# Antibody Fv design against a proteasome assembly chaperone 4-like protein

The target, proteasome assembly chaperone 4-like from Thoracicalcarea (possibly one domain of it): MVEPAEPRLGTHSFNCRHQSSIVHCQVLRLADSFFLWLADSPSFQQLAVGMPRGPEAVSSLLLNQGVRGQSDQLASRLARRTGKQVFVSCNVNLEDAALRQALEARVVEELKECPDKF

The starting Fv: VH: QVQLVESGGGVVQPGRSLRLSCAASGFTFSSYTMHWVRQAPGKGLEWVAVIFYDTGSKYYTDSVKGRFTISRDNSKNTLYLQMNTLRAEDTAVYYCARLPQTGRLGLLLYFEVWGKGTTVTVSS VL: DIQMTQSPSSLSASVGDRVTITCRASQSIIDNLNWYQQKPGKAPKLLIYAASKLQSGVPSRFSGSGSGTDFTLTISSLQPEDFATYYCQQTMWLPFTFGGGTKVEIK

Structure prediction before any mutation:
């Protein structure tokens, strides 16, 4: 029996705990890309895409309703790290460098622990 | 046996171009992400560029962006570095390097196999 | 970019000595750190990956420790073939940056 190729879609959830707060993290796995949603409440205020091309990844904000989520920066970093197109919706204020670095570390940890989910 | 062999180095004047080649053998070249790393005389190692095996995505260190182009020809098992507008600061031994093959996202990020290097000297 | 500060830049040691080299990252890199050995005129050789994992074929006198920002390479009993330059490298984010190197010389 010939098994089909890698599943087209999948979902995965995890959390980032920092001090007294929790950031909820959800991944939607796509064929050659993934979508990452990060929020402390049900919210969708920012969306960016990180796309590989030319001498460096290009990122674009596709939606920005004022949250300081730095979705474009994270999308670019993840696209560079993985070589994949990456969508990021970060709906948490990441101007605090300590929170930003904790969240980035947690995402990279999950990438390494559960690579098939991305 | 796995092997990487660089060539194309030489002595050139500032502002000129060189193309480096890295010939790969002993493994399925098209399945591996490839990098360039350089080392100036008497100095440390500096990462230069990457080309991903699956998407062909390319990234560069800041000092070479817009001047260098990494590329590959999988039918020839060869990695290239086109170096334009060379500067004295580009003087170095250039190594090609291979990552391990680690599944969908390539998460074992260390330079497992290195070439022997080719020397580029940029001087007036 | 993540800066890697390696110390000392050089050291002198005798065969049999315990040698410790440190590497500090400008931000957390978790365990995304490699150690390489390089002898004059040769390409670097991987010793340690993921901060503490020993590469196949590398003698057990080499060990790595640390996580976050502070990392250590230890050679428990220095051998004649260990006189070389050692580099740390972070792989958390591109560009993958190296430390400045530590030259281990015979005393």
């Amino acid at each position: 029996m010939v098994e089909p190729a890698e599943p087209r879609l999948g979902t995965h959830s995890f959390n980032c705990r920092h001090q007294s707060s929790i950031v909820h993290c959800q991944v939607l796995r796509l064929a050659d890309s993934f979508f990452l949603w990060l929020a402390d409440s049900p919210s969708f205020q920012q969306l960016a895409v990180g796309m590989p091309r030319g001498p460096e990844a290009v990122s674009s904000l596709l939606l920005n309703q004022g949250v300081r989520g730095q979705s474009d920066q994270l999308a670019s970093r993840l696209a560079r790290r993985t070589g994949k197109q990456v969508f990021v919706s970060c709906n948490v204020n990441l101007e605090d460098a300590a929170l930003r670095q904790a969240l980035e570390a947690r995402v990279v940890e999950e990438l390494k622990e559960c690579p098939d989910k991305f | 046996q796995v092997q990487l062999v660089e060539s194309g180095g030489g002595v050139v004047q500032p502002g000129r171009s060189l193309r480096l080649s890295c010939a790969a053998s002993g493994f399925t070249f098209s399945s591996y992400t490839m990098h360039w790393v350089r080392q100036a005389p008497g100095k440390g190692l500096e990462w230069v560029a990457v080309i991903f095996y699956d998407t062909g995505s390319k990234y560069y260190t800041d000092s070479v962006k817009g001047r260098f182009t990494i590329s590959r020809d999988n039918s020839k098992n060869t990695l290239y570095l086109q170096m334009n507008t060379l500067r004295a600061e580009d003087t170095a031994v250039y190594y090609c390097a291979r990552l391990p093959q680690t599944g969908r996202l390539g998460l074992l990020l260390y330079f497992e196999v290195w070439g022997k290097g080719t020397t580029v000297t940029v001087s007036s | 970019d993540i800066q890697m500060t390696q110390s000392p830049s050089s050291l002198s040691a005798s065969v049999g000595d315990r040698v410790t080299i440190t590497c500090r990252a400008s931000q957390s890199i978790i365990d995304n750190l490699n150690w390489y050995q390089q002898k004059p005129g040769k390409a670097p050789k991987l010793l340690i990956y993921a901060a503490s994992k020993l590469q196949s074929g590398v003698p057990s006198r080499f060990s790595g420790s640390g996580s976050g920002t502070d990392f250590t390479l230890t050679i428990s009993s220095l051998q004649p073939e260990d006189f070389a330059t050692y580099y740390c490298q972070q792989t958390m984010w591109l560009p993958f940056t190296f430390g400045g190197g530590t030259k281990v010389e015979i005393k």

The site includes helical target residues from L74 to T82 and from Q101 to P115, along with G83 and the P52–A57 loop. It mixes basic side chains (R77, R80, R81, K112) with nonpolar ones (L78, A105, V108) and acids (E56, E104, E109). All structures and binding outcomes here are computed, and none has been measured. Each variant is made from the incumbent, the best design so far, and compared with it. Residues are numbered sequentially along each chain.

Variant 1. Heavy-chain L109->F changes a CDR-H3 leucine that grazes target R81. Predicted affinity is lower, and the starting design stays. The phenylalanine does pack against R81, as aromatic rings often do with arginine, so the contacts leave the loss unexplained.

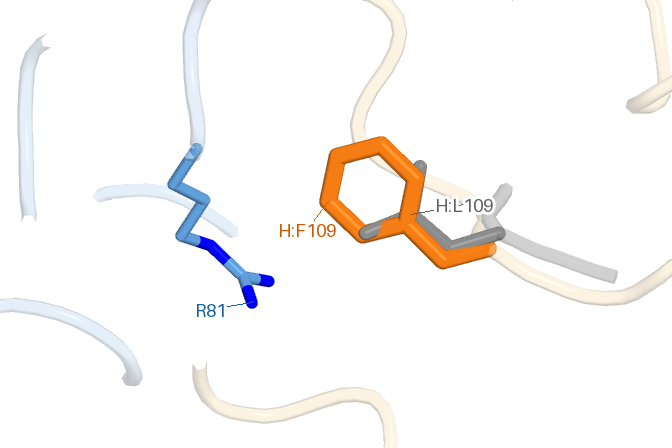
Heavy-chain L109->F beside target R81, with the old side chain in gray, the new one in orange and target residues in blue. Here and below, any dashes link polar atoms that lie close in one sampled model; the text counts only contacts that most of the models share.

Variant 2. Heavy-chain K58->I / light-chain N32->D combines swaps in CDR-H2 and CDR-L1. The lysine skims target G54, P55 and E56, and the asparagine hydrogen-bonds to target K112. The pair is predicted to be advantageous and becomes the incumbent. The isoleucine packs on P55 while its backbone hydrogen-bonds to the backbones of G54 and E56, and the aspartate forms salt bridges with target R81 and K112. Elsewhere, light-chain Q27 meets target Q101 and light-chain M92 reaches target A105. Both swaps plausibly suit their surroundings, a hydrocarbon against proline and an acid between positive charges, but their shares cannot be separated.

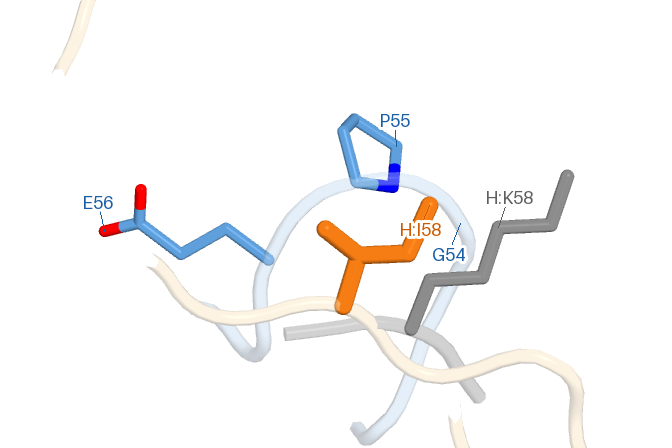
Heavy-chain K58->I with target G54, P55 and E56.

Variant 3. Heavy-chain I58->G / light-chain D32->N alters the same positions, where the isoleucine holds the target's G54–E56 stretch and the aspartate pairs with target R81 and K112. Predicted affinity is much lower. The glycine only brushes G54, and the asparagine keeps just a hydrogen bond to K112, although heavy-chain Y59 gains packing on target P52. The lost salt bridges and a more flexible CDR-H2 may both contribute.

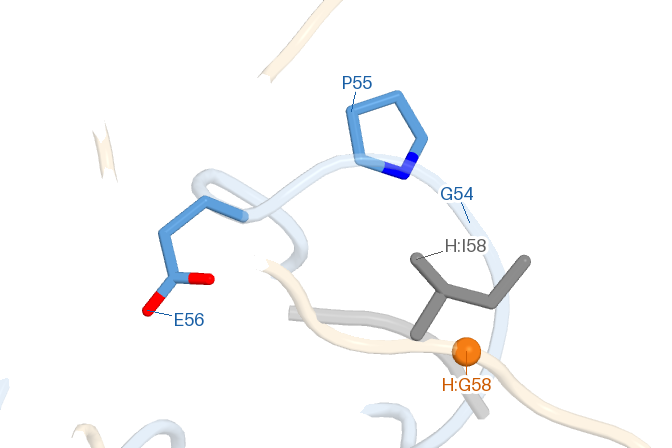
Heavy-chain I58->G with target G54, P55 and E56.

Variant 4. Heavy-chain S57->A removes the hydroxyl from a CDR-H2 serine in slight contact with target P52, R53 and G54. The swap is predicted to be tolerated, with no real gain, so the incumbent stays. The alanine grazes only P52, and heavy-chain I58 loses its hydrogen bond to G54 and its packing on target P55. Neither the hydroxyl nor those loop contacts appear essential.

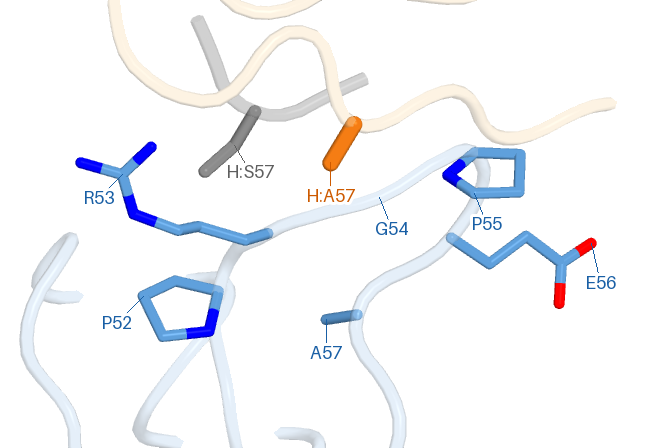
Heavy-chain S57->A along the target's P52–A57 loop.

Variant 5. Light-chain Q27->T / W93->K replaces a CDR-L1 glutamine resting on target Q101 and a CDR-L3 tryptophan packed against target R77, L78, R81 and V108. The combination is predicted to be severely damaging, and the model cannot place the Fv reliably. Putting a positive charge among arginines in place of a broad ring is the likelier cause, though the threonine may share the blame.

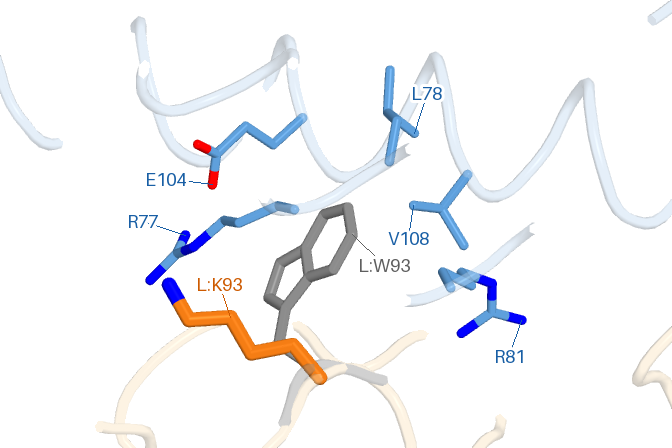
Light-chain W93->K overlaid on the incumbent's pose, with target R77, L78, R81, E104 and V108.

Variant 6. Light-chain L94->D puts an acid in place of a CDR-L3 leucine at the fringe of target R80. Predicted affinity falls sharply, and no dependable binding mode emerges. A salt bridge might have been expected, and the leucine's faint contact does not explain the result. It may support the loop or the junction of the antibody chains, where a charge would be costly to bury.

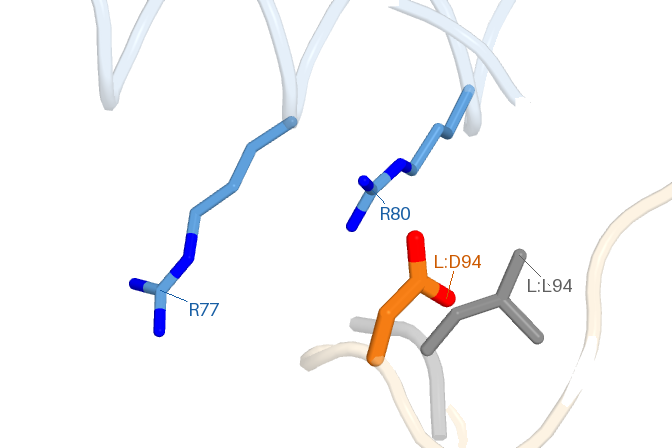
Light-chain L94->D overlaid on the incumbent's pose, with target R77 and R80.

Variant 7. Heavy-chain F52->E changes a CDR-H2 phenylalanine that also makes only glancing contact with target R80. This is predicted to be highly damaging, leaving the geometry of the complex uncertain. The ring may shape the binding surface in a way its target contacts do not reveal. Again, a nearby arginine is not enough to make an acid welcome.

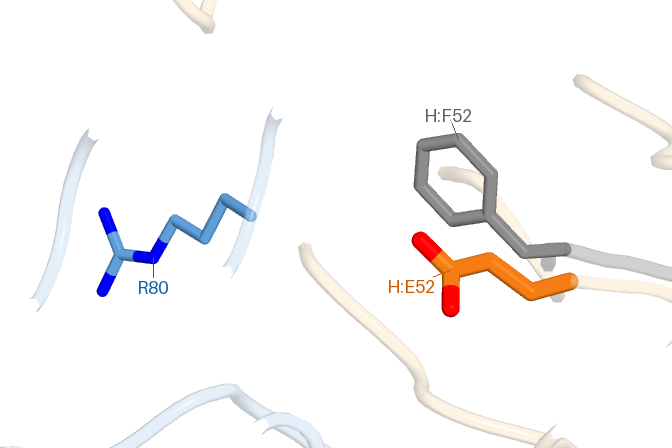
Heavy-chain F52->E overlaid on the incumbent's pose, with target R80.

Variant 8. Heavy-chain I58->G / light-chain M92->L replaces the isoleucine on the target's G54–E56 stretch and a CDR-L3 methionine that packs on target A105 and V108, with its backbone hydrogen-bonded to target R81. The variant has lower predicted affinity. The glycine only skims target P55 and E56. The leucine keeps R81 and V108 but misses A105, and heavy-chain L105 comes away from target T82. Thinner packing is a plausible cause, though neither swap is tested alone.

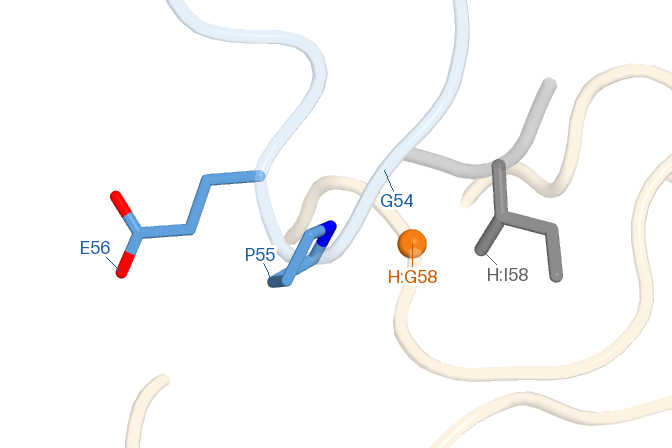
Heavy-chain I58->G with target G54, P55 and E56.

Variant 9. Heavy-chain R104->L removes the charge from a CDR-H3 arginine lying loosely against target R81, T82 and G83. Predicted affinity is far lower, with no trustworthy placement of the Fv. Such slight contacts do not account for the drop. In the starting design this arginine hydrogen-bonds to the target backbone at L30, A31, S33 and F118, so its long polar side chain may offer options that leucine lacks.

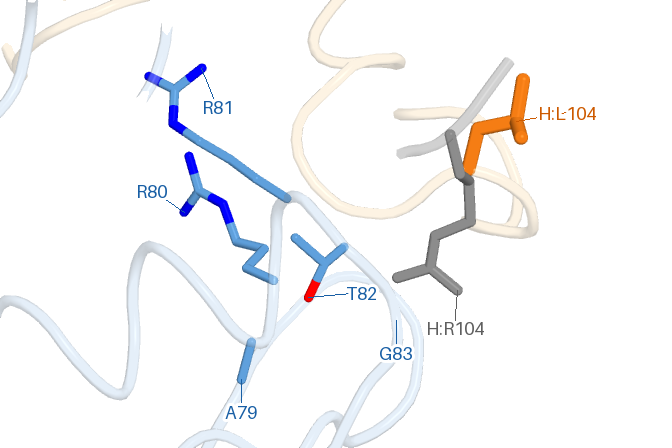
Heavy-chain R104->L beside target A79, R80, R81, T82 and G83.

Variant 10. Heavy-chain Y59->D / light-chain D32->F exchanges a CDR-H2 tyrosine packed on target R80 and the aspartate that bridges target R81 and K112. Together the swaps are predicted to be tolerated, and the incumbent is unchanged. The new aspartate forms a salt bridge with R80, while the phenylalanine packs on R81, K112 and target V108. Heavy-chain R104 and L107 pick up target S33 and L111, respectively, and heavy-chain I58 loses its bond to target G54. These long basic side chains may accept either an acid at the tip or a ring alongside, although a gain from one swap could also mask a loss from the other.

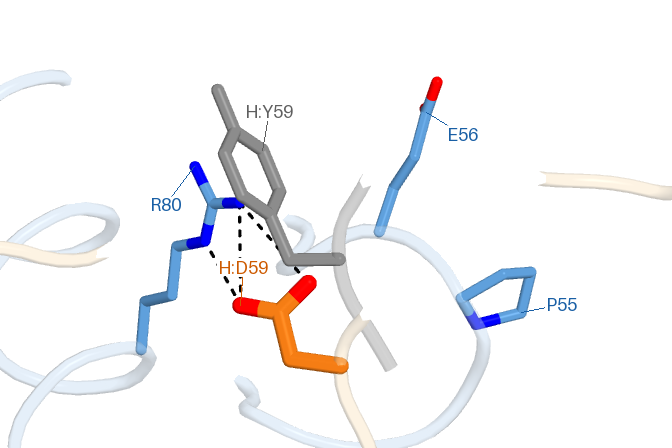
Heavy-chain Y59->D with target P55, E56 and R80.

Variant 11. Light-chain I30->Y enlarges a CDR-L1 residue seated on target A105, V108 and E109. The swap is predicted to be damaging. The tyrosine lies against E109 and target K112 and hydrogen-bonds to target E113, but leaves A105 and V108. Light-chain D32 and M92 add packing on target K112 and E104, respectively. The compact isoleucine probably fits this helix face better than a long ring does.

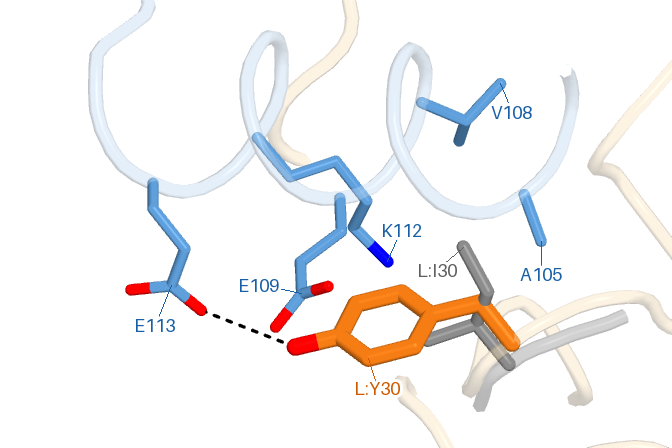
Light-chain I30->Y with target A105, V108, E109, K112 and E113.

Variant 12. Heavy-chain F52->W / light-chain W93->Q changes the phenylalanine at the edge of target R80 and the tryptophan covering target R77, L78, R81 and V108. Predicted affinity drops steeply, and the model settles on no reliable arrangement. Glutamine is neutral but cannot supply the ring's nonpolar surface, and the larger heavy-chain residue could crowd its neighbors. Either might be responsible.

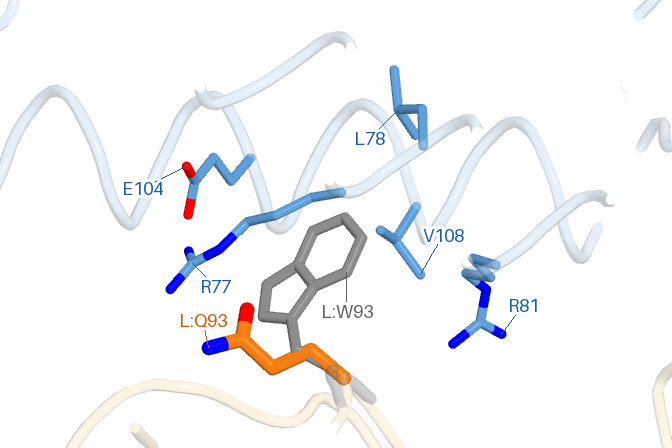
Light-chain W93->Q overlaid on the incumbent's pose, with target R77, L78, R81, E104 and V108.

Variant 13. Heavy-chain T55->K / R104->L replaces a CDR-H2 threonine just touching target G83 and the arginine near target R81, T82 and G83. The pair is predicted to be very damaging, again without a credible docked structure. R104->L does this alone in variant 9, so little can be learned about the lysine.

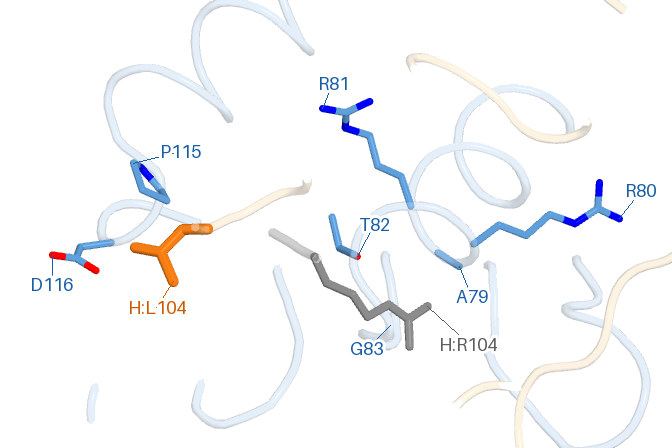
Heavy-chain R104->L overlaid on the incumbent's pose, with target A79–G83, P115 and D116.

Variant 14. Heavy-chain L107->V shortens a CDR-H3 leucine that has no consistent target contact in the incumbent. Predicted affinity is higher, and the variant takes over as incumbent. The valine and heavy-chain R104 both now pack on target P115, while heavy-chain I58 loses its bond to target G54 and its packing on P55. The shorter, branched side chain may let CDR-H3 settle against the proline.

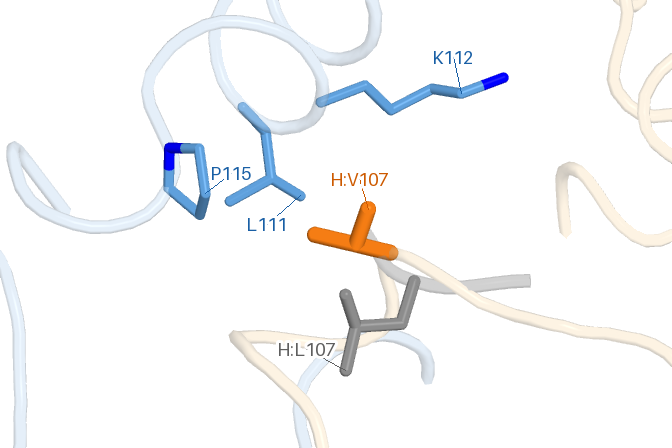
Heavy-chain L107->V with target L111, K112 and P115.

Variant 15. Light-chain I30->Y / M92->A changes neighbors that both pack on target A105 and V108. The isoleucine also touches target E109, and the methionine's backbone bonds to target R81. Predicted affinity is much lower. This time the tyrosine stays on A105 and V108 and hydrogen-bonds to target E104, while the alanine keeps only the backbone bond. Light-chain W93 loses target L78, and heavy-chain R104 leaves target P115 and sits near the like-charged target K84. The drop exceeds that of the tyrosine alone on the earlier incumbent, suggesting that the methionine's bulk matters.

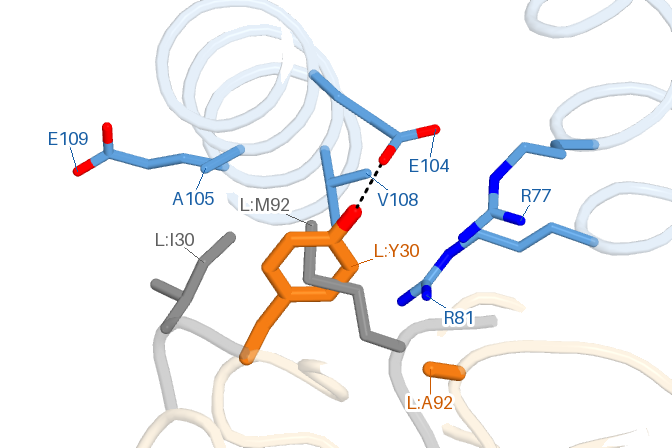
Light-chain I30->Y / M92->A with target R77, R81, E104, A105, V108 and E109.

Variant 16. Heavy-chain L109->F / light-chain S28->I replaces a leucine that now packs on target R81 and a CDR-L1 serine grazing target Q101 and A105. The combination is predicted to be advantageous and becomes the incumbent. The phenylalanine stays on R81, and the isoleucine packs on Q101 and hydrogen-bonds to it through its backbone. Heavy-chain I58 regains target P55, heavy-chain Y59 meets target E56, and the heavy-chain V107 backbone bonds to R81. Since L109->F alone lowers predicted affinity in variant 1, the isoleucine may be the useful swap, but the background has also changed and the credit remains uncertain.

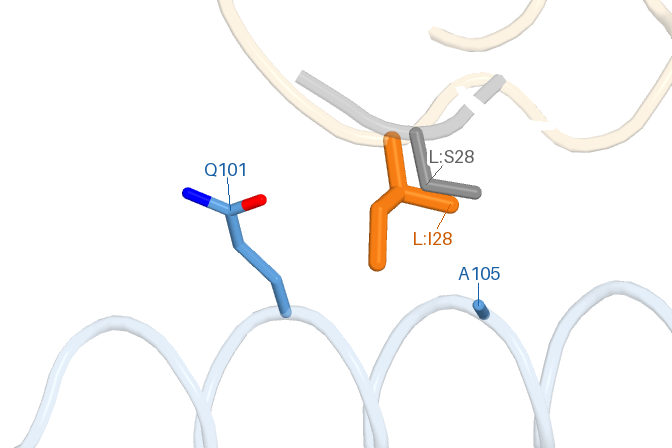
Light-chain S28->I with target Q101 and A105.

Variant 16 is the best design overall, carrying heavy-chain K58->I / L107->V / L109->F and light-chain S28->I / N32->D. Its interface is modelled with confidence, and its predicted affinity is far higher than that of the start.

The final Fv: VH: QVQLVESGGGVVQPGRSLRLSCAASGFTFSSYTMHWVRQAPGKGLEWVAVIFYDTGSIYYTDSVKGRFTISRDNSKNTLYLQMNTLRAEDTAVYYCARLPQTGRLGVLFYFEVWGKGTTVTVSS VL: DIQMTQSPSSLSASVGDRVTITCRASQIIIDDLNWYQQKPGKAPKLLIYAASKLQSGVPSRFSGSGSGTDFTLTISSLQPEDFATYYCQQTMWLPFTFGGGTKVEIK

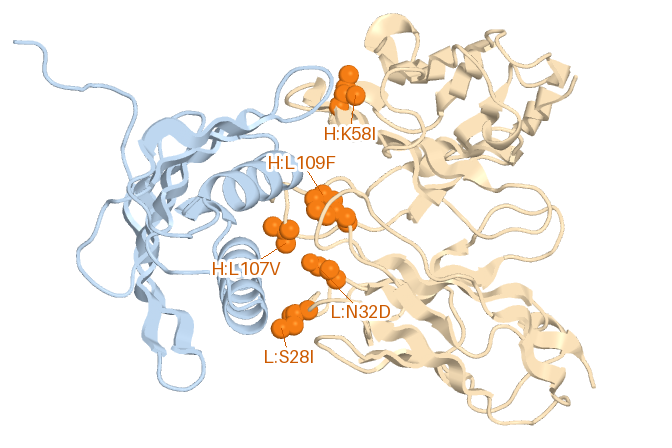
The whole final complex, with the target in pale blue, the Fv in pale orange and side chains that differ from the start as orange spheres.

The predictions favor a binder that surrounds target R81 and covers the nonpolar helix surface beside it. That means a broad aromatic at light-chain 93, a compact hydrophobe at light-chain 30 and a long one at light-chain 92, all converging on target V108. Aspartate at light-chain 32 pairs with target R81 and K112, though phenylalanine is tolerated there alongside heavy-chain Y59->D. Around this core, branched hydrophobes are favored: valine at heavy-chain 107 against target P115 and, on evidence from paired swaps only, isoleucine at heavy-chain 58 against target P55 and at light-chain 28 against target Q101.

The predictions also favor keeping heavy-chain F52 and R104 and light-chain L94, despite their modest target contacts. Swaps to avoid are acids at heavy-chain 52 or light-chain 94, leucine at heavy-chain 104 and tyrosine at light-chain 30. Glycine at heavy-chain 58, polar residues at light-chain 93 and shorter ones at light-chain 92 also look unfavorable, though each is seen only with another swap.